# Editing a minibinder against a bacterial heme-binding protein

Target, a heme-binding protein from bacteria: MRTCMLATMTVMFSIGTAQAQLFEKTALTLDGAKKIVAAAEAKAKAEGARVVIAVVDDGGSLLLLERLDEAQIASVNVGIDKARTAAIYRRPSKVFEEQVKNGRVSALALHGAVPLQGGVPILANGRVIGAIGVSGETPQQDEDIALAGAAAAATFTKP

Starting binder: SSAEWYKNFKRMFAAAKKALADNADDDEIDEIFDRLSDELGGSLTNKIFADYFKKLAKLSKKAHQ

Co-folded model of the target and the binder:
């Protein structure tokens, strides 16, 4: 005898979120990369720094590399690695160096990352559009040169 | 967490854009980011972000001159 279960009609709100299959993003051009490298080079030369300067797109793929005369040759790949790290993790590569120094050794296993200061993101329109990596001097001098390059993007406009 | 760091990074980026739009001087930029880093908990990562954005904002002012 307990026959009356009220059939509760559950109205499922299907809150349809519009799902976009495509989005727009700003892509750094070679001309933009040249301006970034020129600004970093000017900083490096003003300090007598012998560095490699690498600019990558937001996926970490190389757009432009400049090796100043007498830069340590290992800095070619190290500069690229710092730039890639900053692009694909969207933060200064110093973050990973400090994590390792503070005992987060698992940071050594991050795919595509090097825990070496000297790579910084390039920002435009509220997004990371690429990164610049500098190698060949002290870690802090490398980063300061990279920052001088990244700041050139502040004047970039879309056509 | 990894989501938290990117939220904090974007918040600092927005603060840098506002400081440039407000024509903040170098001392004001330093104060903005020191205060923001402390407000976000003062972690080593947030201090690194704050230093990055201080330098980027100051250099970006010069690029517009």
């Amino acid at each position: 005898m307990r026959t009356c279960m009220l059939a509760t009609m559950t109205v499922m709100f299907s809150i349809g979120t519009a799902q976009a299959q495509l989005f727009e993003k700003t892509a750094l051009t070679l001309d933009g990369a040249k301006k970034i490298v020129a600004a970093a080079e000017a900083k490096a030369k003003a300090e007598g720094a012998r560095v490699v300067i690498a600019v990558v797109d937001d996926g970490g793929s190389l757009l432009l590399l400049e090796r100043l005369d007498e830069a340590q040759i290992a800095s070619v790949n190290v500069g690229i690695d710092k730039a890639r790290t900053a692009a694909i993790y969207r933060r200064p590569s110093k973050v990973f160096e400090e994590q390792v120094k503070n005992g987060r050794v698992s940071a050594l296993a991050l795919h595509g990352a090097v825990p070496l200061q000297g790579g910084v993101p390039i920002l435009a329109n509220g997004r990371v559009i690429g990164a610049i990596g500098v190698s060949g001097e002290t870690p802090q001098q490398d980063e300061d040169i990279a920052l001088a390059g990244a700041a050139a993007a502040a004047t970039f406009t879309k056509p | 967490s990894s989501a938290e760091w990117y939220k904090n990074f974007k918040r600092m980026f927005a603060a840098a854009k506002k400081a440039l739009a407000d024509n903040a001087d170098d001392d004001e930029i330093d104060e903005i980011f020191d205060r923001l880093s402390d407000e976000l908990g003062g972690s080593l990562t947030n201090k690194i972000f704050a230093d990055y954005f201080k330098k980027l904002a100051k250099l970006s002012k010069k690029a517009h001159q």

All structures and binding outcomes here are computed predictions, and none has been measured in an experiment.

## 1. I48Y+S60F

What does I48Y+S60F, in helix 3 of the starting binder, do?

Prediction: Computed binding goes down. Binder I48 lies against target K94, V95 and E98, while S60 only grazes target A151 and A154. The edited binder cannot be placed reliably, so its contacts are unknown. The added rings may crowd the interface, but neither edit can be singled out.

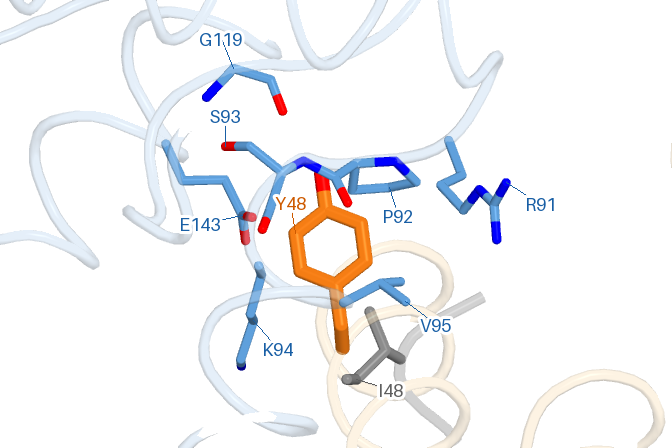
I48Y overlaid on the earlier pose near target K94 and V95, with the old side chain gray, the new one orange and target residues blue. In every panel, a dashed line is a polar contact in that particular model; the text follows the consensus of the predictions, so the two can differ.

## 2. L59D

How does the starting binder respond to L59D in helix 3?

Prediction: The modelled interaction gets weaker. The leucine rests on target L147 and A151, and with aspartate no dependable pose emerges. A charge is probably costly against this nonpolar patch.

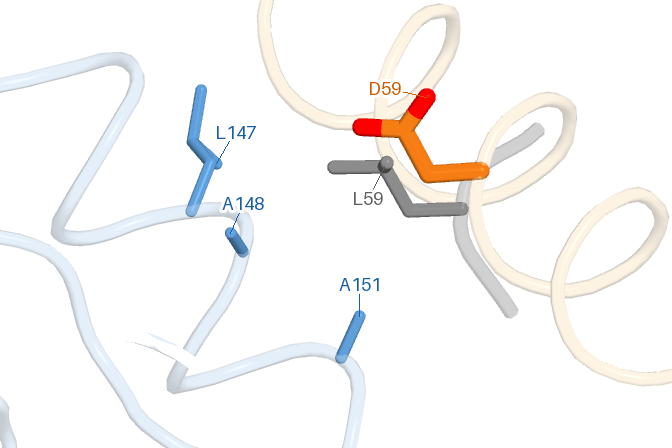
L59D overlaid on the earlier pose beside target L147, A148 and A151.

## 3. L44F

What follows from L44F, also in helix 3?

Prediction: Computed binding is about the same as for the start. Leucine touches target E98, whereas phenylalanine reaches target N102, and binder F13 picks up target N125. The exchange appears even, and L44 stays.

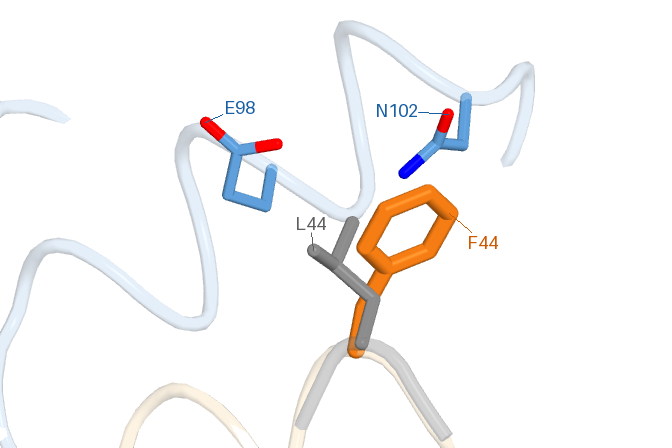
L44F with target E98 and N102.

## 4. F9I

In helix 1, what is the effect of F9I?

Prediction: The design comes out roughly level with the start. Phenylalanine leans on target L123, while isoleucine only brushes target R90 and L123. Elsewhere, binder F13 gains target N125 and binder H64 loses target A154. These shifts may offset one another, and F9 stays.

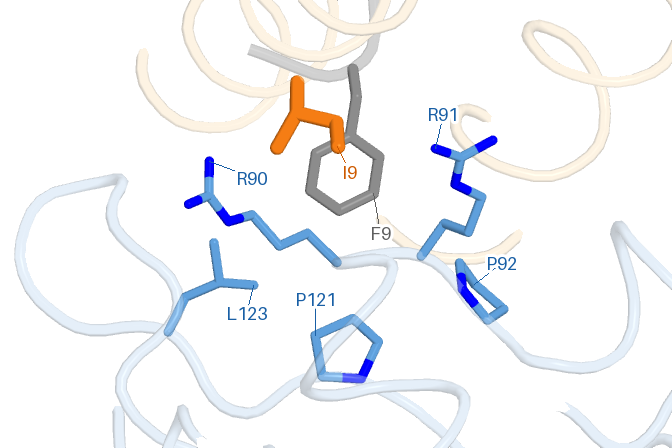
F9I near target R90, P121 and L123.

## 5. Y52R+L56F

How does Y52R+L56F in helix 3 compare with the start?

Prediction: It comes out behind. Binder Y52 nestles among target P92, V120, P121 and L147 and hydrogen-bonds to the P121 backbone, while binder L56 covers target A150 and A151. The new pose is too uncertain to read. Arginine seems a poor match for the tyrosine's nonpolar surroundings, though either edit could be responsible.

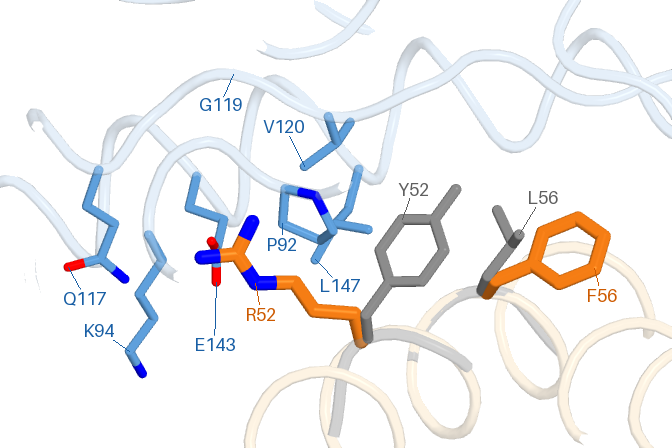
Y52R+L56F overlaid on the earlier pose near target P92, V120 and L147.

## 6. F13A

What happens when F13A shortens a side chain in helix 1?

Prediction: Computed binding goes up sharply, making this the best design so far. Phenylalanine presses on target L123 and G126, which alanine hardly reaches. No new contact explains the gain, but the ring may have been too bulky to let the helix settle.

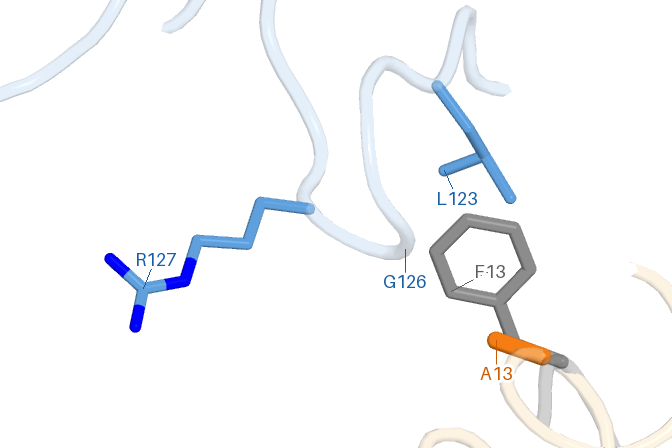
F13A facing target L123, G126 and R127.

## 7. K17V

With F13A in place, what does K17V do one turn along helix 1?

Prediction: Expected affinity increases, and the edit is carried forward. Lysine only skims target N125, whereas valine sits against it, and binder F9 gains target V128. A compact side chain seems to fit this target loop better than a long, charged one.

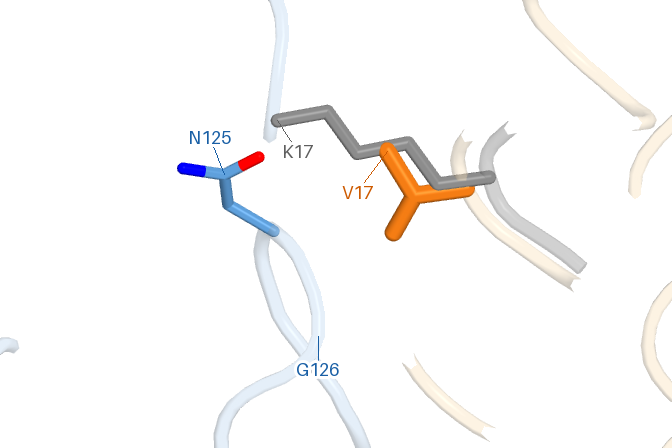
K17V beside target N125 and G126.

## 8. A13T

How does A13T fare on the F13A+K17V binder?

Prediction: The modelled interaction gets much weaker, so A13 stays. Alanine by now rests on target G126, as does threonine. However, binder F9 loses target L123 and V128, and binder V17 loses target N125. The branched side chain plausibly props helix 1 away from the surface.

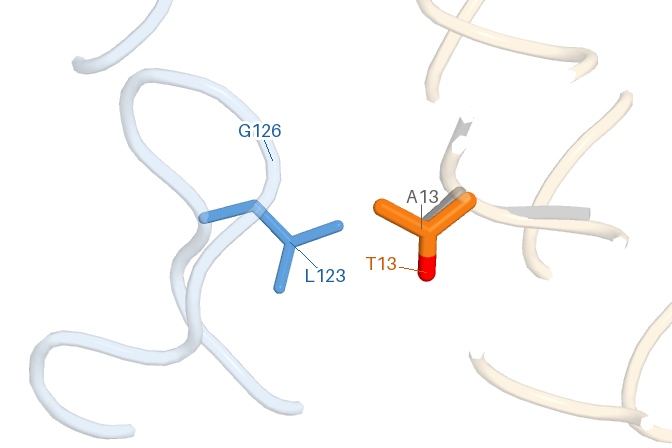
A13T with target L123 and G126.

## 9. L56Y

Back in helix 3, what comes of L56Y?

Prediction: Computed binding is reduced, and L56 is retained. Leucine touches target L123, A150 and A151. Tyrosine gives up A150, and binder H64 loses its hydrogen bond to the backbone of target A154. The larger ring may displace the end of the helix.

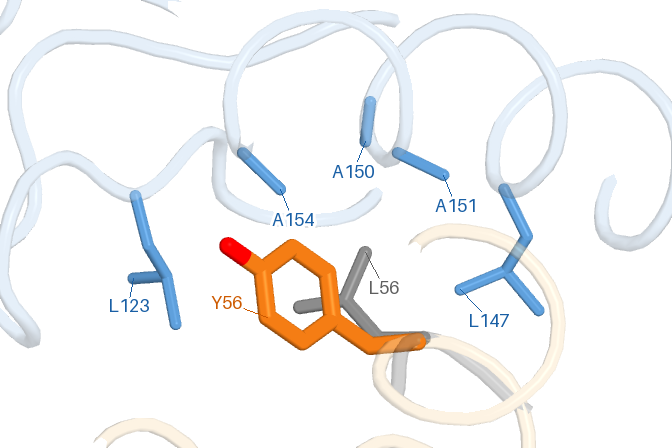
L56Y among target L123, A150, A151 and A154.

## 10. H64L

What does H64L change near the binder's C-terminus?

Prediction: Modelled binding is improved, and H64L joins F13A+K17V. Both side chains lie on target A154 and T155, although only histidine hydrogen-bonds to the A154 backbone. Nonpolar contact with these small, methyl-bearing residues may be worth more than that bond.

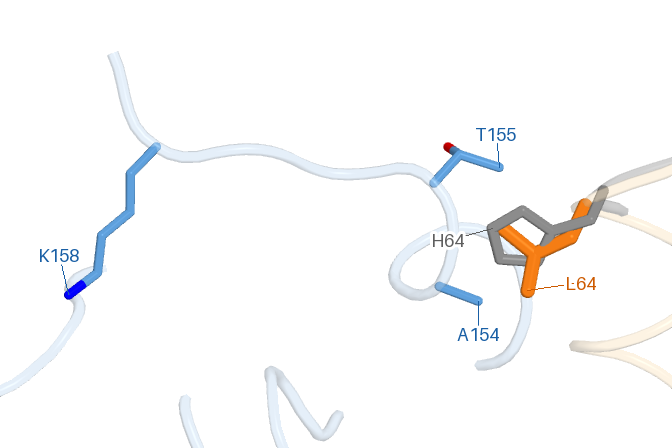
H64L next to target A154, T155 and K158.

## 11. W5D

Early in helix 1, how does W5D affect binding?

Prediction: Computed affinity increases, and the edit is kept. Tryptophan lies against target R91, while aspartate forms a salt bridge with it. The backbone of binder S2 also gains a hydrogen bond to R91, binder F9 reaches target P121, and binder T45 meets target V95. Pairing the charges may help seat both helices.

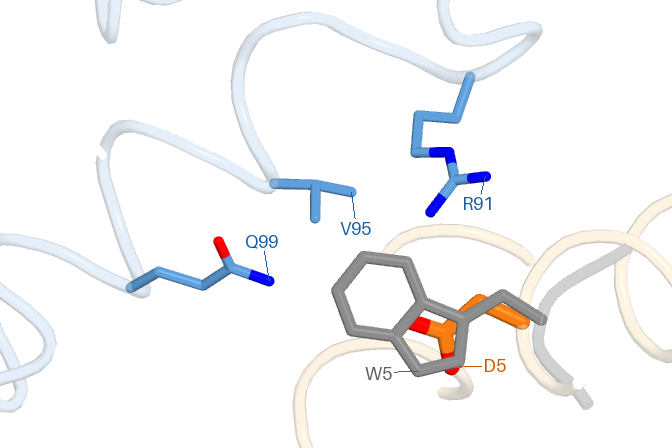
W5D with target R91, V95 and Q99.

## 12. L56M+L64F

Where does L56M+L64F in helix 3 stand against the best design so far?

Prediction: It falls behind, and both leucines stay. Methionine keeps target A150 and A151 but trades L123 for L147. Phenylalanine touches target A154 and T155 as leucine does, and binder L59 gains target A151. Losing L123 may matter, but the effects of the edits cannot be separated.

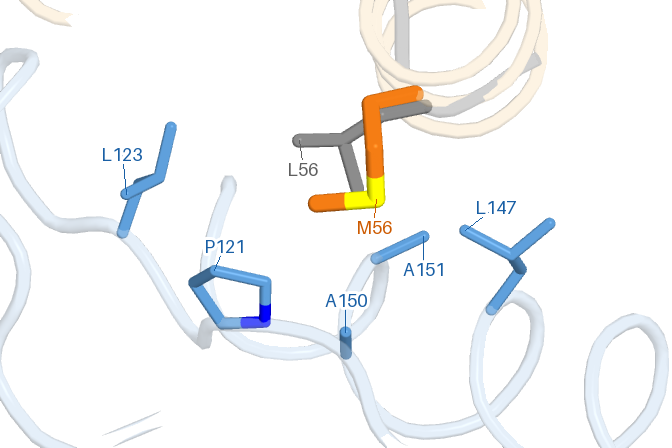
L56M amid target L123, L147, A150 and A151.

## 13. F53I

What is the result of F53I in the middle of helix 3?

Prediction: Expected affinity decreases, so F53 remains. Its ring rests on target L123, which the shorter isoleucine scarcely reaches. Binder F9 gains target R90, apparently too little to compensate.

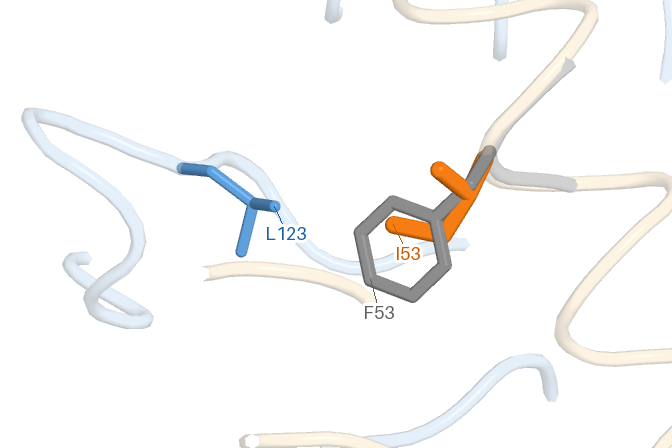
F53I beside target L123.

## 14. S2N

How does S2N, at the start of helix 1, compare?

Prediction: Computed binding is essentially unchanged, and S2 stays. Serine and asparagine each hydrogen-bond to target R91 through both backbone and side chain, so either small polar residue seems to serve.

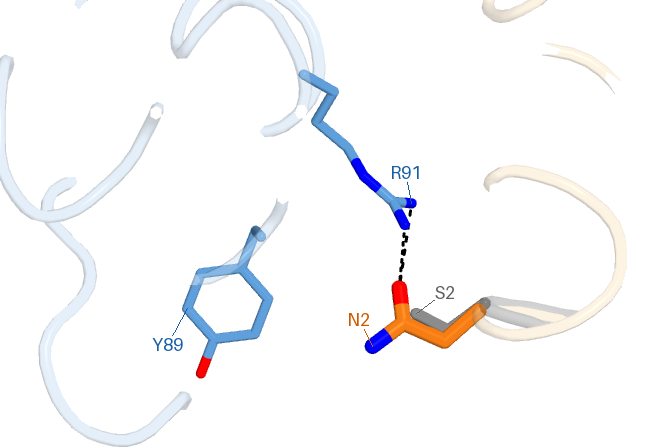
S2N near target Y89 and R91.

## 15. A13H

What does A13H do in helix 1?

Prediction: Modelled binding goes down steeply, and alanine is retained. Histidine keeps the contact with target G126 and adds L123, but binder V17, I48 and L56 lose target N125, P92 and L123, respectively. As with phenylalanine and threonine, extra bulk here probably disturbs the wider fit.

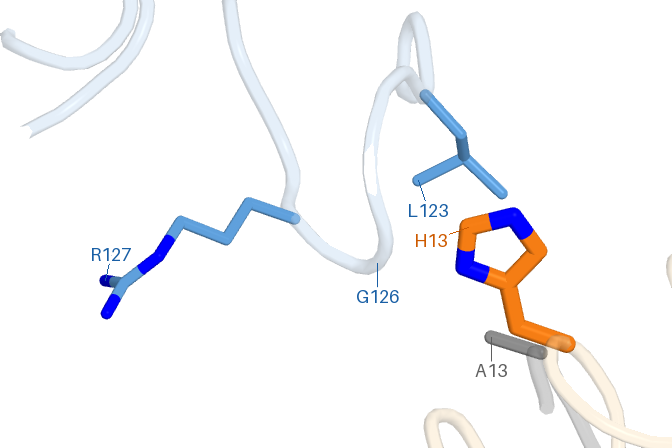
A13H opposite target L123, G126 and R127.

## 16. Y6D+A16F

What happens with Y6D+A16F, both in helix 1?

Prediction: The modelled interaction gets stronger, and both edits are carried forward. Binder position 6 exchanges contact with target R90 for a salt bridge to R91. Binder A16 has no consistent partner, whereas F16 reaches target L123. Either gain could outweigh the lost hydrogen bond from the binder's S2 backbone to R91, and neither is tested alone.

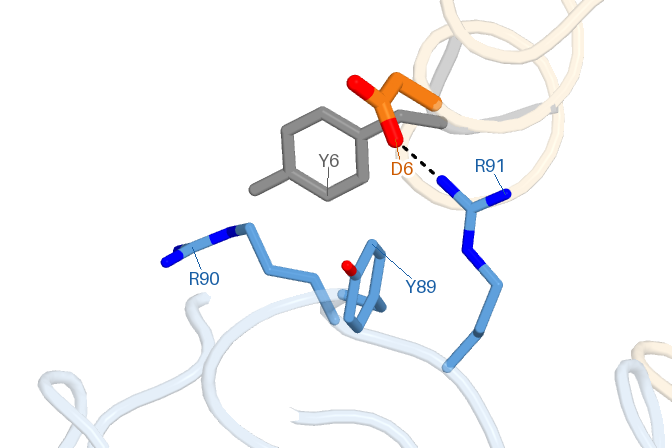
Y6D with target Y89, R90 and R91.

## 17. F49Y

What effect has the hydroxyl that F49Y adds in helix 3?

Prediction: Expected affinity holds about steady, and F49 stays. Both rings lie on target R91, P92 and V95, and binder F9 gains contact with R91. The ring appears to do the work with or without the hydroxyl.

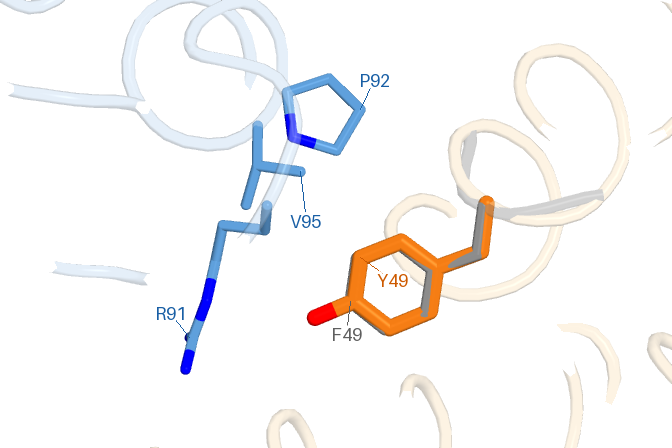
F49Y against target R91, P92 and V95.

## 18. S60A

How does S60A in helix 3 fare?

Prediction: Computed binding hardly moves, and S60 stays. Serine and alanine both merely graze target A151 and A154, which suggests that neither contributes much.

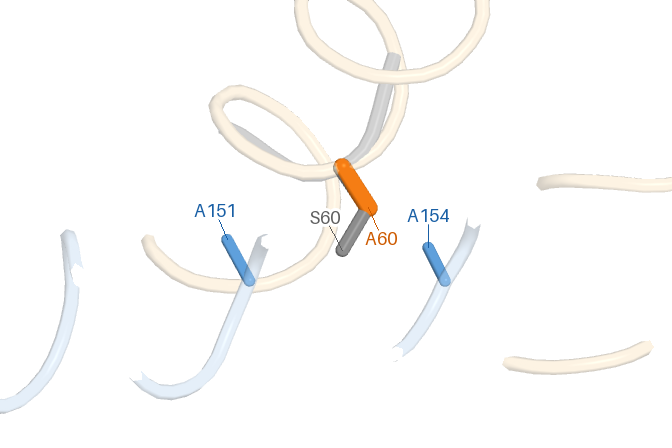
S60A near target A151 and A154.

## What the target wants from a binder

The best design overall is design 16, which carries W5D+Y6D+F13A+A16F+K17V+H64L. It comes out far ahead of the start in the prediction, with a confidently modelled interface.

Its sequence: SSAEDDKNFKRMAAAFVKALADNADDDEIDEIFDRLSDELGGSLTNKIFADYFKKLAKLSKKALQ

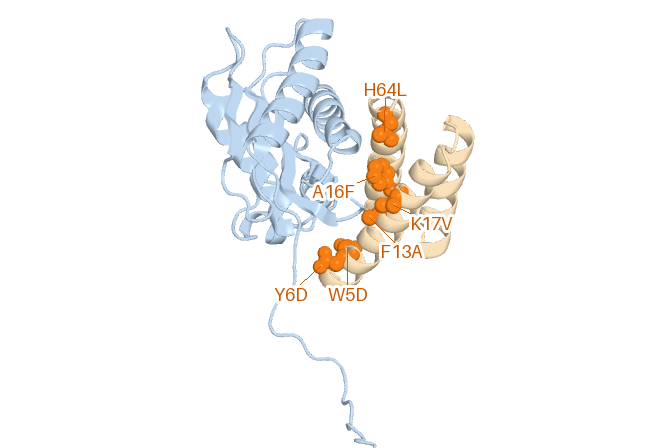
The whole final complex, with the target pale blue, the binder pale orange and side chains that differ from the start as orange spheres.

On binder helix 1, the predictions most strongly favor a small residue at position 13, facing target G126: alanine far outperforms phenylalanine, threonine and histidine. They also favor valine at 17 against target N125 and aspartate at 5 to pair with target R91. Aspartate at 6 and phenylalanine at 16 are favored as a pair.

On binder helix 3, the predictions favor a largely nonpolar face. I48 and an aromatic ring at 49 cover target P92 and V95, Y52 bonds to the backbone of target P121, and F53 reaches target L123. Leucines at 56, 59 and 64 follow the target helix from L147 to T155, beside a salt bridge from binder K55 to target D144.

Binder positions 2, 9, 44, 49 and 60 tolerate the single edits tried. The predictions argue against bulk at 13, isoleucine in place of the ring at 53, tyrosine at 56 and a negative charge at 59.